# Nanobody substitutions against a prevent-host-death family antitoxin

The target is a type II toxin-antitoxin system prevent-host-death family antitoxin from Betaproteobacteria.

Target sequence: MRKAQQTRSLVAAWFDFLPPSEMPVAQTIHKTIRATVTELTETIRQGNLLLSMNGEPLLAIAPVRDQVNLLIFNGAEVEARLGPLEGVGRRQRQVAFPSASPVDIARVELVARTSAEVARKQHTHIDHH

Starting nanobody binder, numbered sequentially: QVQLVETGGGLVQAGGSLRLSCAASGNTPSIDIVGWFRQAPGKQRELVAAILSPDNIDYADSVKGRFTISRDNTKGSVYLQMNSLKPEDTAVYYCAALRIRGDEITRLYWGRGTQVTVSS

Predicted complex (target, then binder):
Amino acid sequence: MRKAQQTRSLVAAWFDFLPPSEMPVAQTIHKTIRATVTELTETIRQGNLLLSMNGEPLLAIAPVRDQVNLLIFNGAEVEARLGPLEGVGRRQRQVAFPSASPVDIARVELVARTSAEVARKQHTHIDHH
Amino acid sequence: QVQLVETGGGLVQAGGSLRLSCAASGNTPSIDIVGWFRQAPGKQRELVAAILSPDNIDYADSVKGRFTISRDNTKGSVYLQMNSLKPEDTAVYYCAALRIRGDEITRLYWGRGTQVTVSS
Repeated sequence: MRKAQQTRSLVAAWFDFLPPSEMPVAQTIHKTIRATVTELTETIRQGNLLLSMNGEPLLAIAPVRDQVNLLIFNGAEVEARLGPLEGVGRRQRQVAFPSASPVDIARVELVARTSAEVARKQHTHIDHH
Repeated sequence: QVQLVETGGGLVQAGGSLRLSCAASGNTPSIDIVGWFRQAPGKQRELVAAILSPDNIDYADSVKGRFTISRDNTKGSVYLQMNSLKPEDTAVYYCAALRIRGDEITRLYWGRGTQVTVSS
């Protein structure tokens, strides 16, 4: 007799739908971001794991064929601090993590930390009005 | 109450094709993510193919180029076209669907599975 499956968290259920080659990469990126930036909230948007700060999108974990992309919604500002990033949009940038390679944890930490720092400064300036 | 029902499994010769279908019964709300999983005897269940969003379809490496997942939003049906089948594709195939309701509520639905057997 099978026991009824308990309700799963949104994030855990989302990971179940990732291919085996991509799921460990996405999990490592997710754990690293959560350990680096503690004030993020999470939802699933358009198939991606969206991480928001103060109700504003900050980062997303976007599985694609053979890689996982870390999307950076304040990417132009992050690029100004860290050097060139991928992306053709006005502000959004990304970093690709191939499924065939170990995750560069230090790079995830640096991007997440920088993105969060930029966002905190922008929030602080708004609050002074 | 939503139930997922898979059809289209069976016995097929290596190199052959099968098309699996998955339909929801009952009053079905919108489903956000759908996928096909498989489980061979003595192995863990694994993702085969998923539609994560209309623009984001992904496959396990072992089936890329041979399998195609698709969805008919009018009928609420999900399909898995399986071409160039190999004996190692032999498994019970499961349809799964994830319904996302804001930030709090997630429902994960599983079908009962359909057997696919590929003979050499």

All structures and binding effects here are computed, not measured.

## Round 1

Q: Do Tyr59Leu and Leu98Phe together leave the target bound more firmly in the prediction?

A: No, far less firmly. Originally, the binder's Tyr59 (CDR2) grazes target Pro19, and Leu98 (CDR3) rests against target Ala13 and Phe17. The variant has no reliable pose. A phenyl ring may crowd that helical surface, but neither substitution is tested alone.

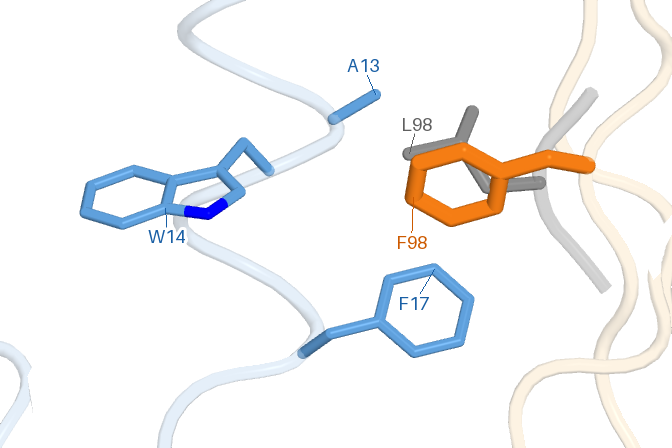
Leu98Phe overlaid on the earlier pose, with the old side chain gray, the new one orange and target Ala13, Trp14 and Phe17 blue. Each close-up shows one of several predicted models, with close polar atoms joined by dashes; the text follows the consensus of the predictions, so the two can differ.

## Round 2

Q: True or false: Ile33Gly is predicted to favor binding.

A: False; it strongly disfavors it. Ile33, in CDR1, lies against target Phe17, and with glycine no convincing complex emerges. Removing the side chain probably strips hydrophobic cover from the ring and loosens the loop.

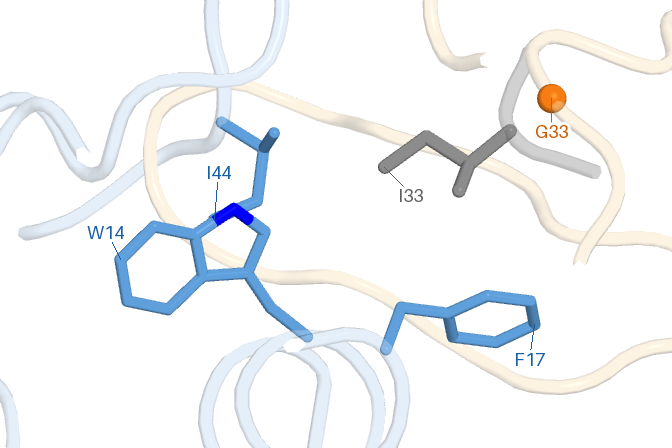
Ile33Gly overlaid on the earlier pose, with target Trp14, Phe17 and Ile44.

## Round 3

Q: Does Tyr59Phe hurt or help predicted binding?

A: Neither, so Tyr59 stays. Both rings only brush target Pro19, which suggests that the hydroxyl contributes little.

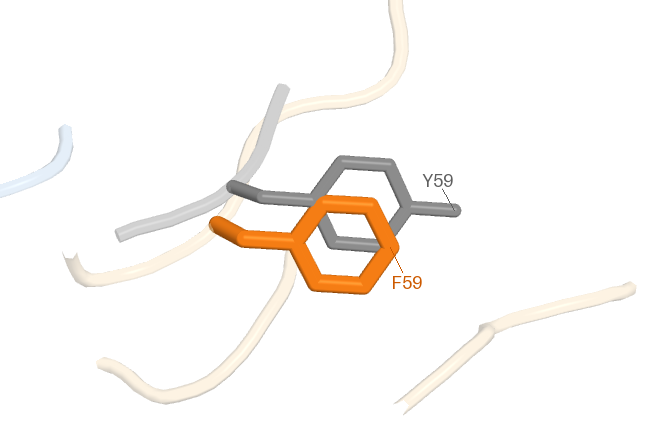
Tyr59Phe, with no target residue close enough to draw.

## Round 4

Q: Is modelled binding lower or higher after Val34Thr?

A: Higher, and this becomes the best design so far. Threonine keeps valine's branched shape while adding a hydroxyl to CDR1. Both make only glancing contact with target Phe17, so the contacts do not explain the gain.

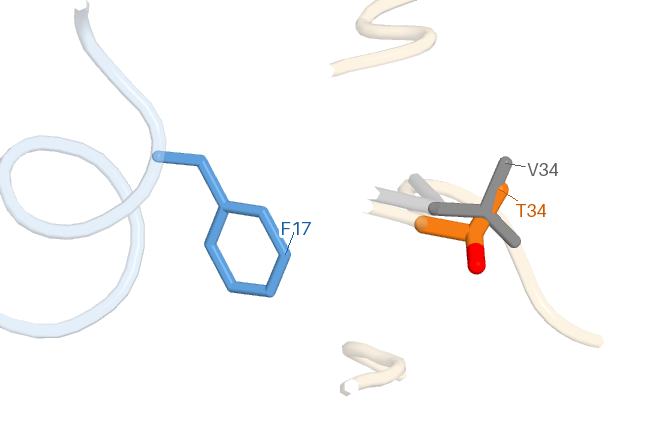
Val34Thr beside target Phe17.

## Round 5

Q: Would Ser53Leu be worth keeping for predicted binding?

A: No, binding declines sharply. Ser53, in CDR2, sits against Gln46 in a target loop, while the leucine variant cannot be placed with confidence. This spot may be too tight or too polar for a larger hydrocarbon side chain.

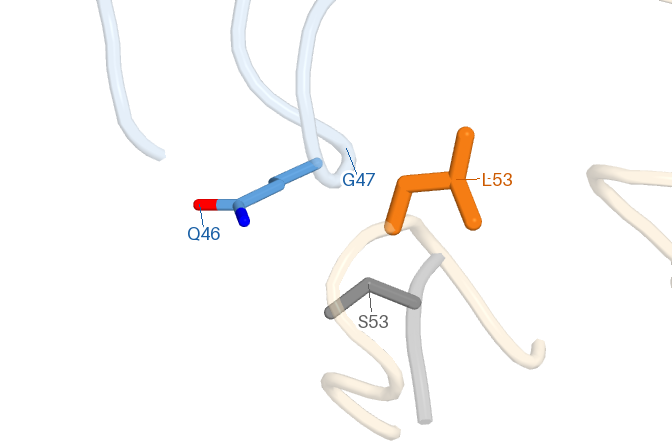
Ser53Leu overlaid on the earlier pose, with target Gln46 and Gly47.

## Round 6

Q: Does Asn56Val retain, exceed or fall short of the predicted binding of the best design so far?

A: It falls far short. Asn56, in CDR2, hydrogen-bonds to the backbone of target Pro63. Valine's side chain cannot form that bond and hardly reaches Pro63, so the likely cost is a lost anchor with nothing to replace it.

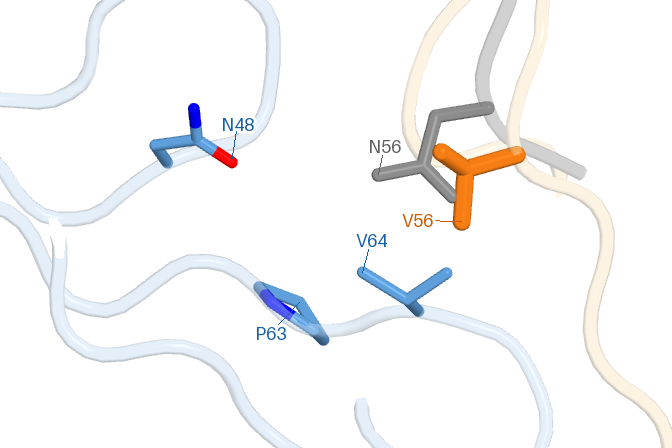
Asn56Val with target Asn48, Pro63 and Val64.

## Round 7

Q: Is the target expected to be held more firmly with Thr34Pro and Asp58Asn?

A: No, less firmly. Asn58, in CDR2, keeps aspartate's contact with target Pro19 and removes a negative charge near target Glu22. Pro34 skims target Phe17, as threonine does. Elsewhere, binder Asp103 gains contact with target Thr43, while binder Ala96 loses Phe17. Proline may distort the binder's backbone, but the two effects cannot be separated.

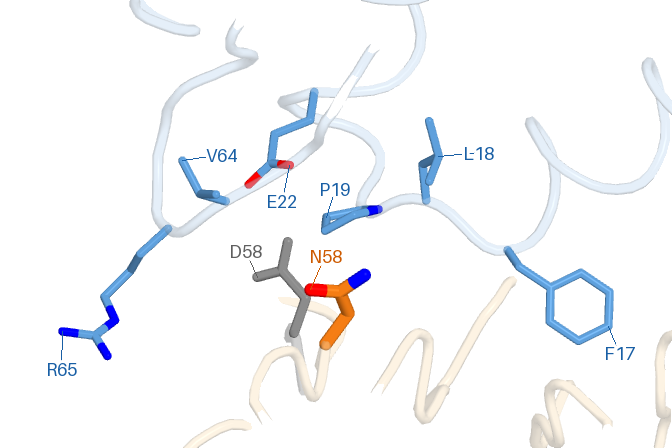
Asp58Asn with nearby target residues, including Pro19, Glu22 and Arg65.

## Round 8

Q: True or false: Leu52Tyr would favor binding in the model.

A: False; it disfavors binding heavily. Leu52, in CDR2, nestles against target Phe17 and Leu18. The tyrosine variant yields no trustworthy pose, perhaps because its long, rigid ring does not fit leucine's space.

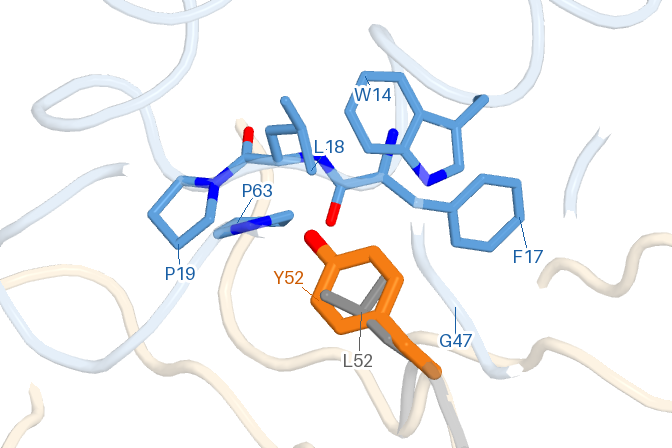
Leu52Tyr overlaid on the earlier pose, with target residues including Phe17 and Leu18.

## Round 9

Q: Does Asp58Lys hurt or help computed binding?

A: It helps, giving a new best design so far. Aspartate touches target Pro19 but puts a like charge near Glu22. Lysine keeps Pro19, adds packing against target Glu22 and Pro63, forms a salt bridge with Glu22, and hydrogen-bonds to the backbone of target Pro63 and Arg65. Relief of repulsion and longer reach plausibly both contribute.

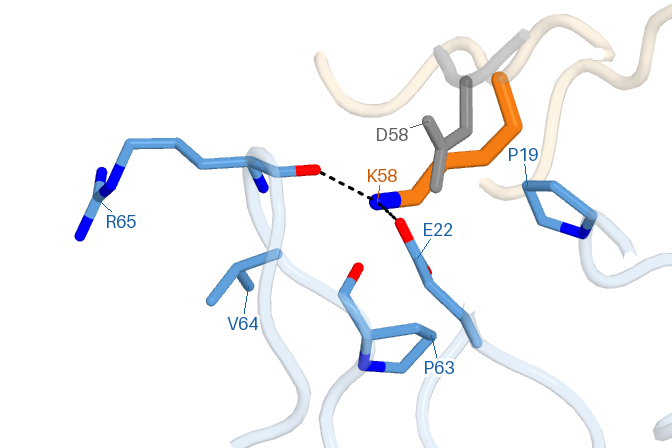
Asp58Lys among target Pro19, Glu22, Pro63, Val64 and Arg65.

## Round 10

Q: Is predicted binding lower or higher after Glu104Tyr?

A: Lower. Glu104, in CDR3, forms a salt bridge with target Lys3. Tyrosine gives up that pairing for a faint touch on target Thr43, apparently a poor exchange.

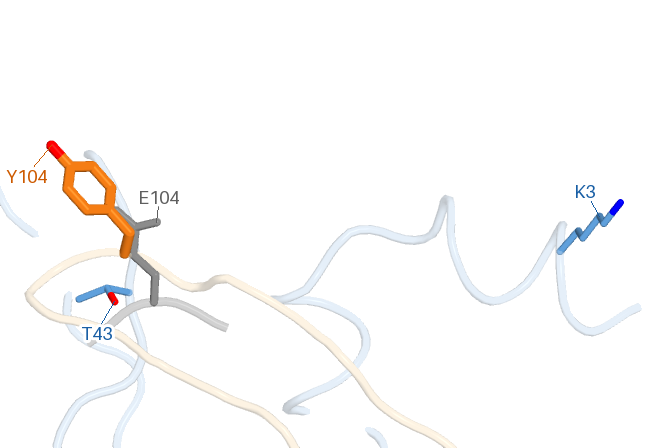
Glu104Tyr with target Lys3 and Thr43.

## Round 11

Q: If Asn56Trp were adopted, would it pay off in predicted binding?

A: Not especially; binding barely changes, and Asn56 stays. Tryptophan loses the hydrogen bond to target Pro63, but lies against target Leu18 and Gly47 and bonds to the Gly47 backbone. Binder Leu52 and Asp103 pick up target Gln46 and Arg45 respectively, while binder Lys58 stops packing against Pro63. Unlike valine, tryptophan seems to replace the anchor it removes.

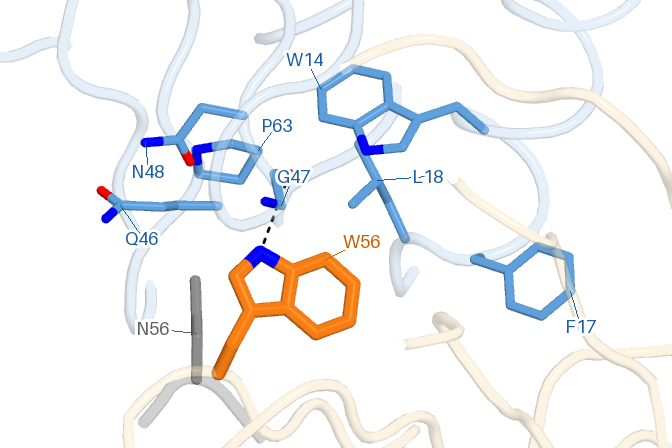
Asn56Trp with target residues including Leu18, Gly47 and Pro63.

## Round 12

Q: Does Leu98Glu retain, exceed or fall short of the modelled binding of the best design so far?

A: It falls short by a wide margin. Leu98 now contacts target Ala13, Trp14 and Phe17, and glutamate leaves no dependable pose. Burying a charge against this nonpolar helix face is probably costly.

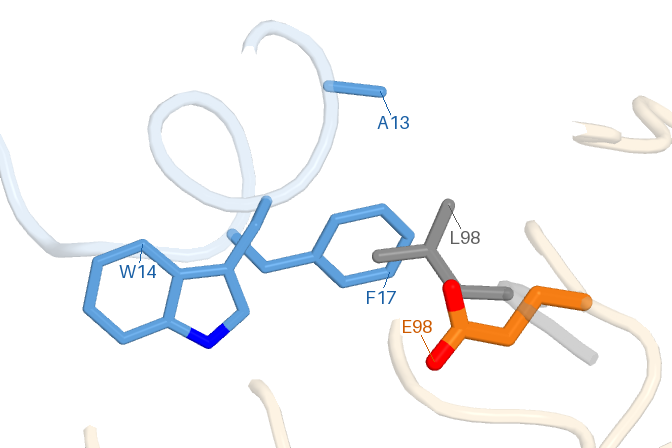
Leu98Glu overlaid on the earlier pose, with target Ala13, Trp14 and Phe17.

## Round 13

Q: Do Pro29Ser and Lys58Met together give a firmer predicted hold on the target?

A: Yes, and both are carried forward. Position 29, in CDR1, has no consistent target contact with either residue. Met58 gives up lysine's salt bridge and hydrogen bonds, keeps its packing against target Pro19, Glu22 and Pro63, and adds Val64. A long, flexible side chain may matter more here than positive charge, though Ser29 could also account for the gain.

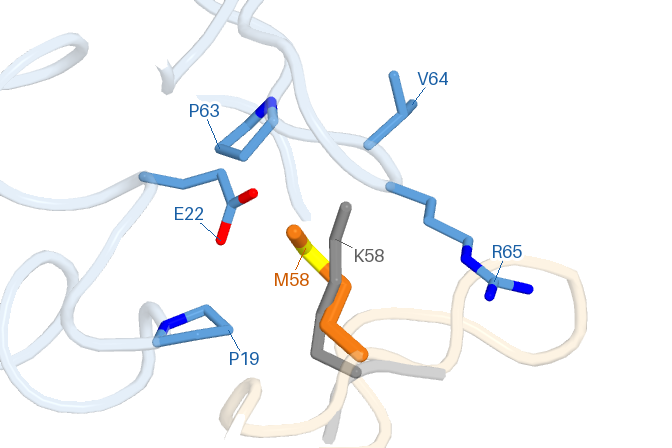
Lys58Met among target Pro19, Glu22, Pro63, Val64 and Arg65.

## Round 14

Q: True or false: combining Ile33Thr with Leu98Ile is expected to favor binding.

A: False; the pair is strongly unfavorable. Thr33 still meets target Phe17, but with a smaller, more polar side chain. Ile98 keeps Phe17 and trades target Ala13 for Trp14. A like-charge pairing of binder Asp61 and target Asp66 also disappears. The fit around Phe17 may suffer, but the contacts neither explain so large a drop nor single out one substitution.

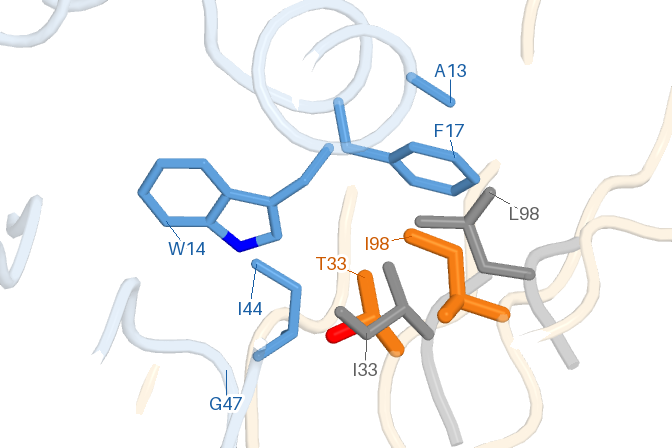
Leu98Ile and Ile33Thr with target residues including Ala13, Trp14 and Phe17.

## Round 15

Q: Does Tyr109Asn hurt or help binding in the prediction?

A: It hurts greatly. Neither residue at this CDR3 position makes lasting contact with the target, yet the pose shifts and binder Leu108 loses target Phe17. Tyrosine may support the loop shape that positions its neighbor.

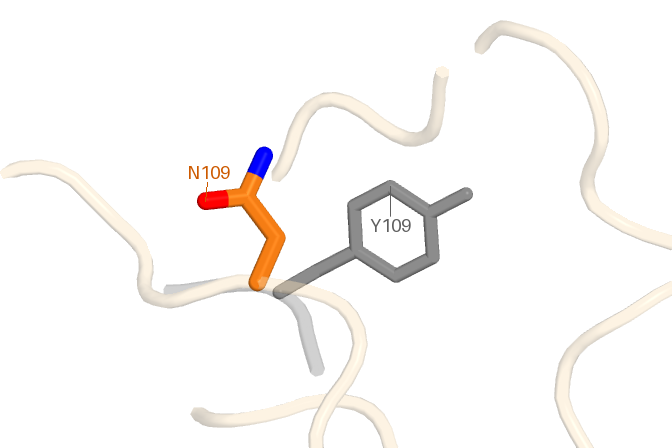
Tyr109Asn, with the old binder overlaid on the new pose and no target residue close enough to draw.

## Round 16

Q: Is computed binding lower or higher after Asn56Asp and Asp103Ala?

A: Much lower, with no credible pose. Before the change, Asn56 bonds to the backbone of target Pro63. Asp103, in CDR3, contacts target Thr43 and Arg45, forms a salt bridge with Arg45, and makes a backbone-to-backbone hydrogen bond with target Ile44. Aspartate at 56 lacks asparagine's side-chain donor, and alanine at 103 cannot form the salt bridge. Either loss could be responsible.

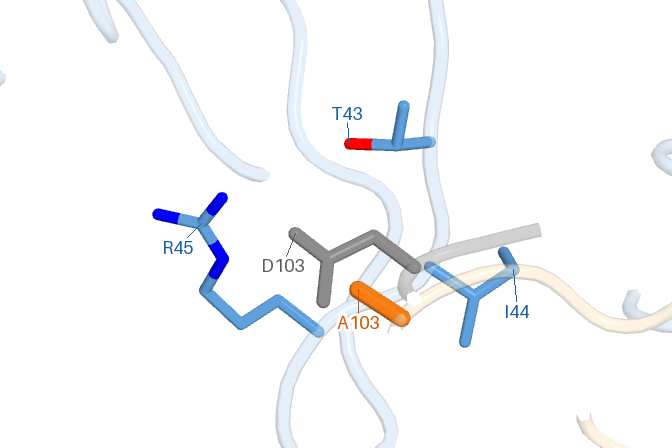
Asp103Ala overlaid on the earlier pose, with target Thr43, Ile44 and Arg45.

## Round 17

Q: Would Met58Trp with Ile105Ser be worth keeping for modelled binding?

A: No, binding drops steeply. Trp58 touches target Pro19 and Pro20 but loses methionine's contacts with Glu22, Pro63 and Val64. In CDR3, Ile105 lies against target Leu10, Trp14 and Ile44, whereas serine only grazes target Thr7. Binder Leu98 and Leu108 gain target Trp14 and Ala13 respectively, while binder Leu47 and Leu52 lose Pro19 and Leu18, and binder Asp61 no longer sits near target Asp66. Both substitutions give up hydrophobic packing, so either or both may cause the decline.

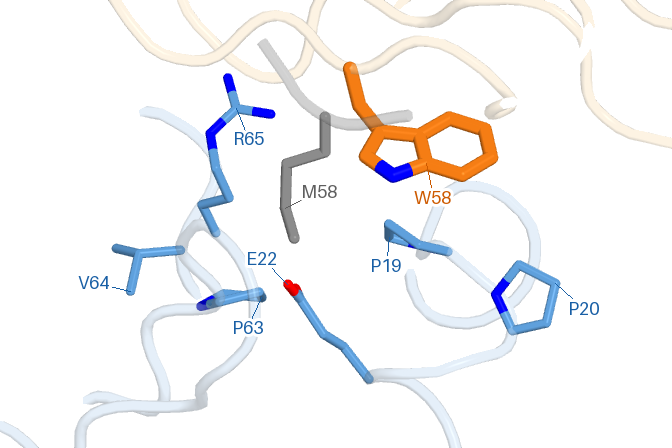
Met58Trp with target residues including Pro19, Pro20, Glu22 and Pro63.

## The resulting design

The best design overall comes from round 13. It differs from the start by Pro29Ser, Val34Thr and Asp58Met, and is predicted to bind far better, with a confidently modelled interface.

Final sequence: QVQLVETGGGLVQAGGSLRLSCAASGNTSSIDITGWFRQAPGKQRELVAAILSPDNIMYADSVKGRFTISRDNTKGSVYLQMNSLKPEDTAVYYCAALRIRGDEITRLYWGRGTQVTVSS

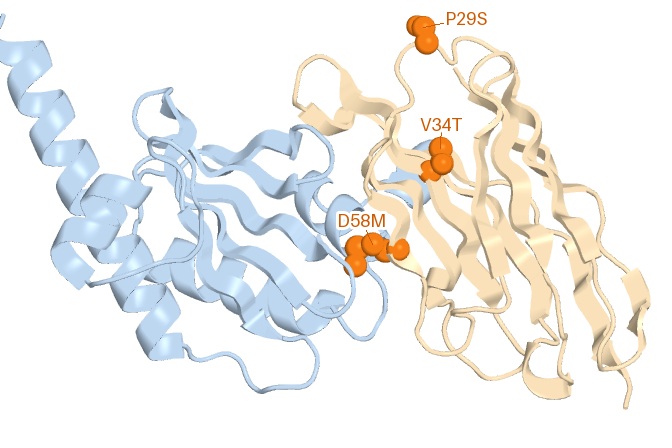
The final complex, with the target pale blue, the binder pale orange and the side chains that differ from the start as orange spheres.

## What this target wants

The predictions favor a close hydrophobic fit around target Phe17, supplied by binder Ile33, Phe37, Leu47, Leu52, Ala96, Leu98 and Leu108. Binder Ile100 and Ile105 extend this surface to target Ile44, with Ile105 also covering Leu10 and Trp14.

At binder position 58, they favor a long, flexible side chain, lysine or methionine, reaching from target Pro19 to Pro63 without repelling Glu22. Position 56 appears to need a hydrogen bond to the target backbone, from asparagine or tryptophan. Acidic residues at binder positions 103 and 104 suit target Arg45 and Lys3, although only 104 is tested alone. Thr34 and Tyr109 are favored despite little or no direct contact.

The predictions argue against glycine at binder position 33, added bulk at 52 or 53, valine at 56, negative charge at 58 or 98, and trading Glu104's salt bridge for an aromatic ring.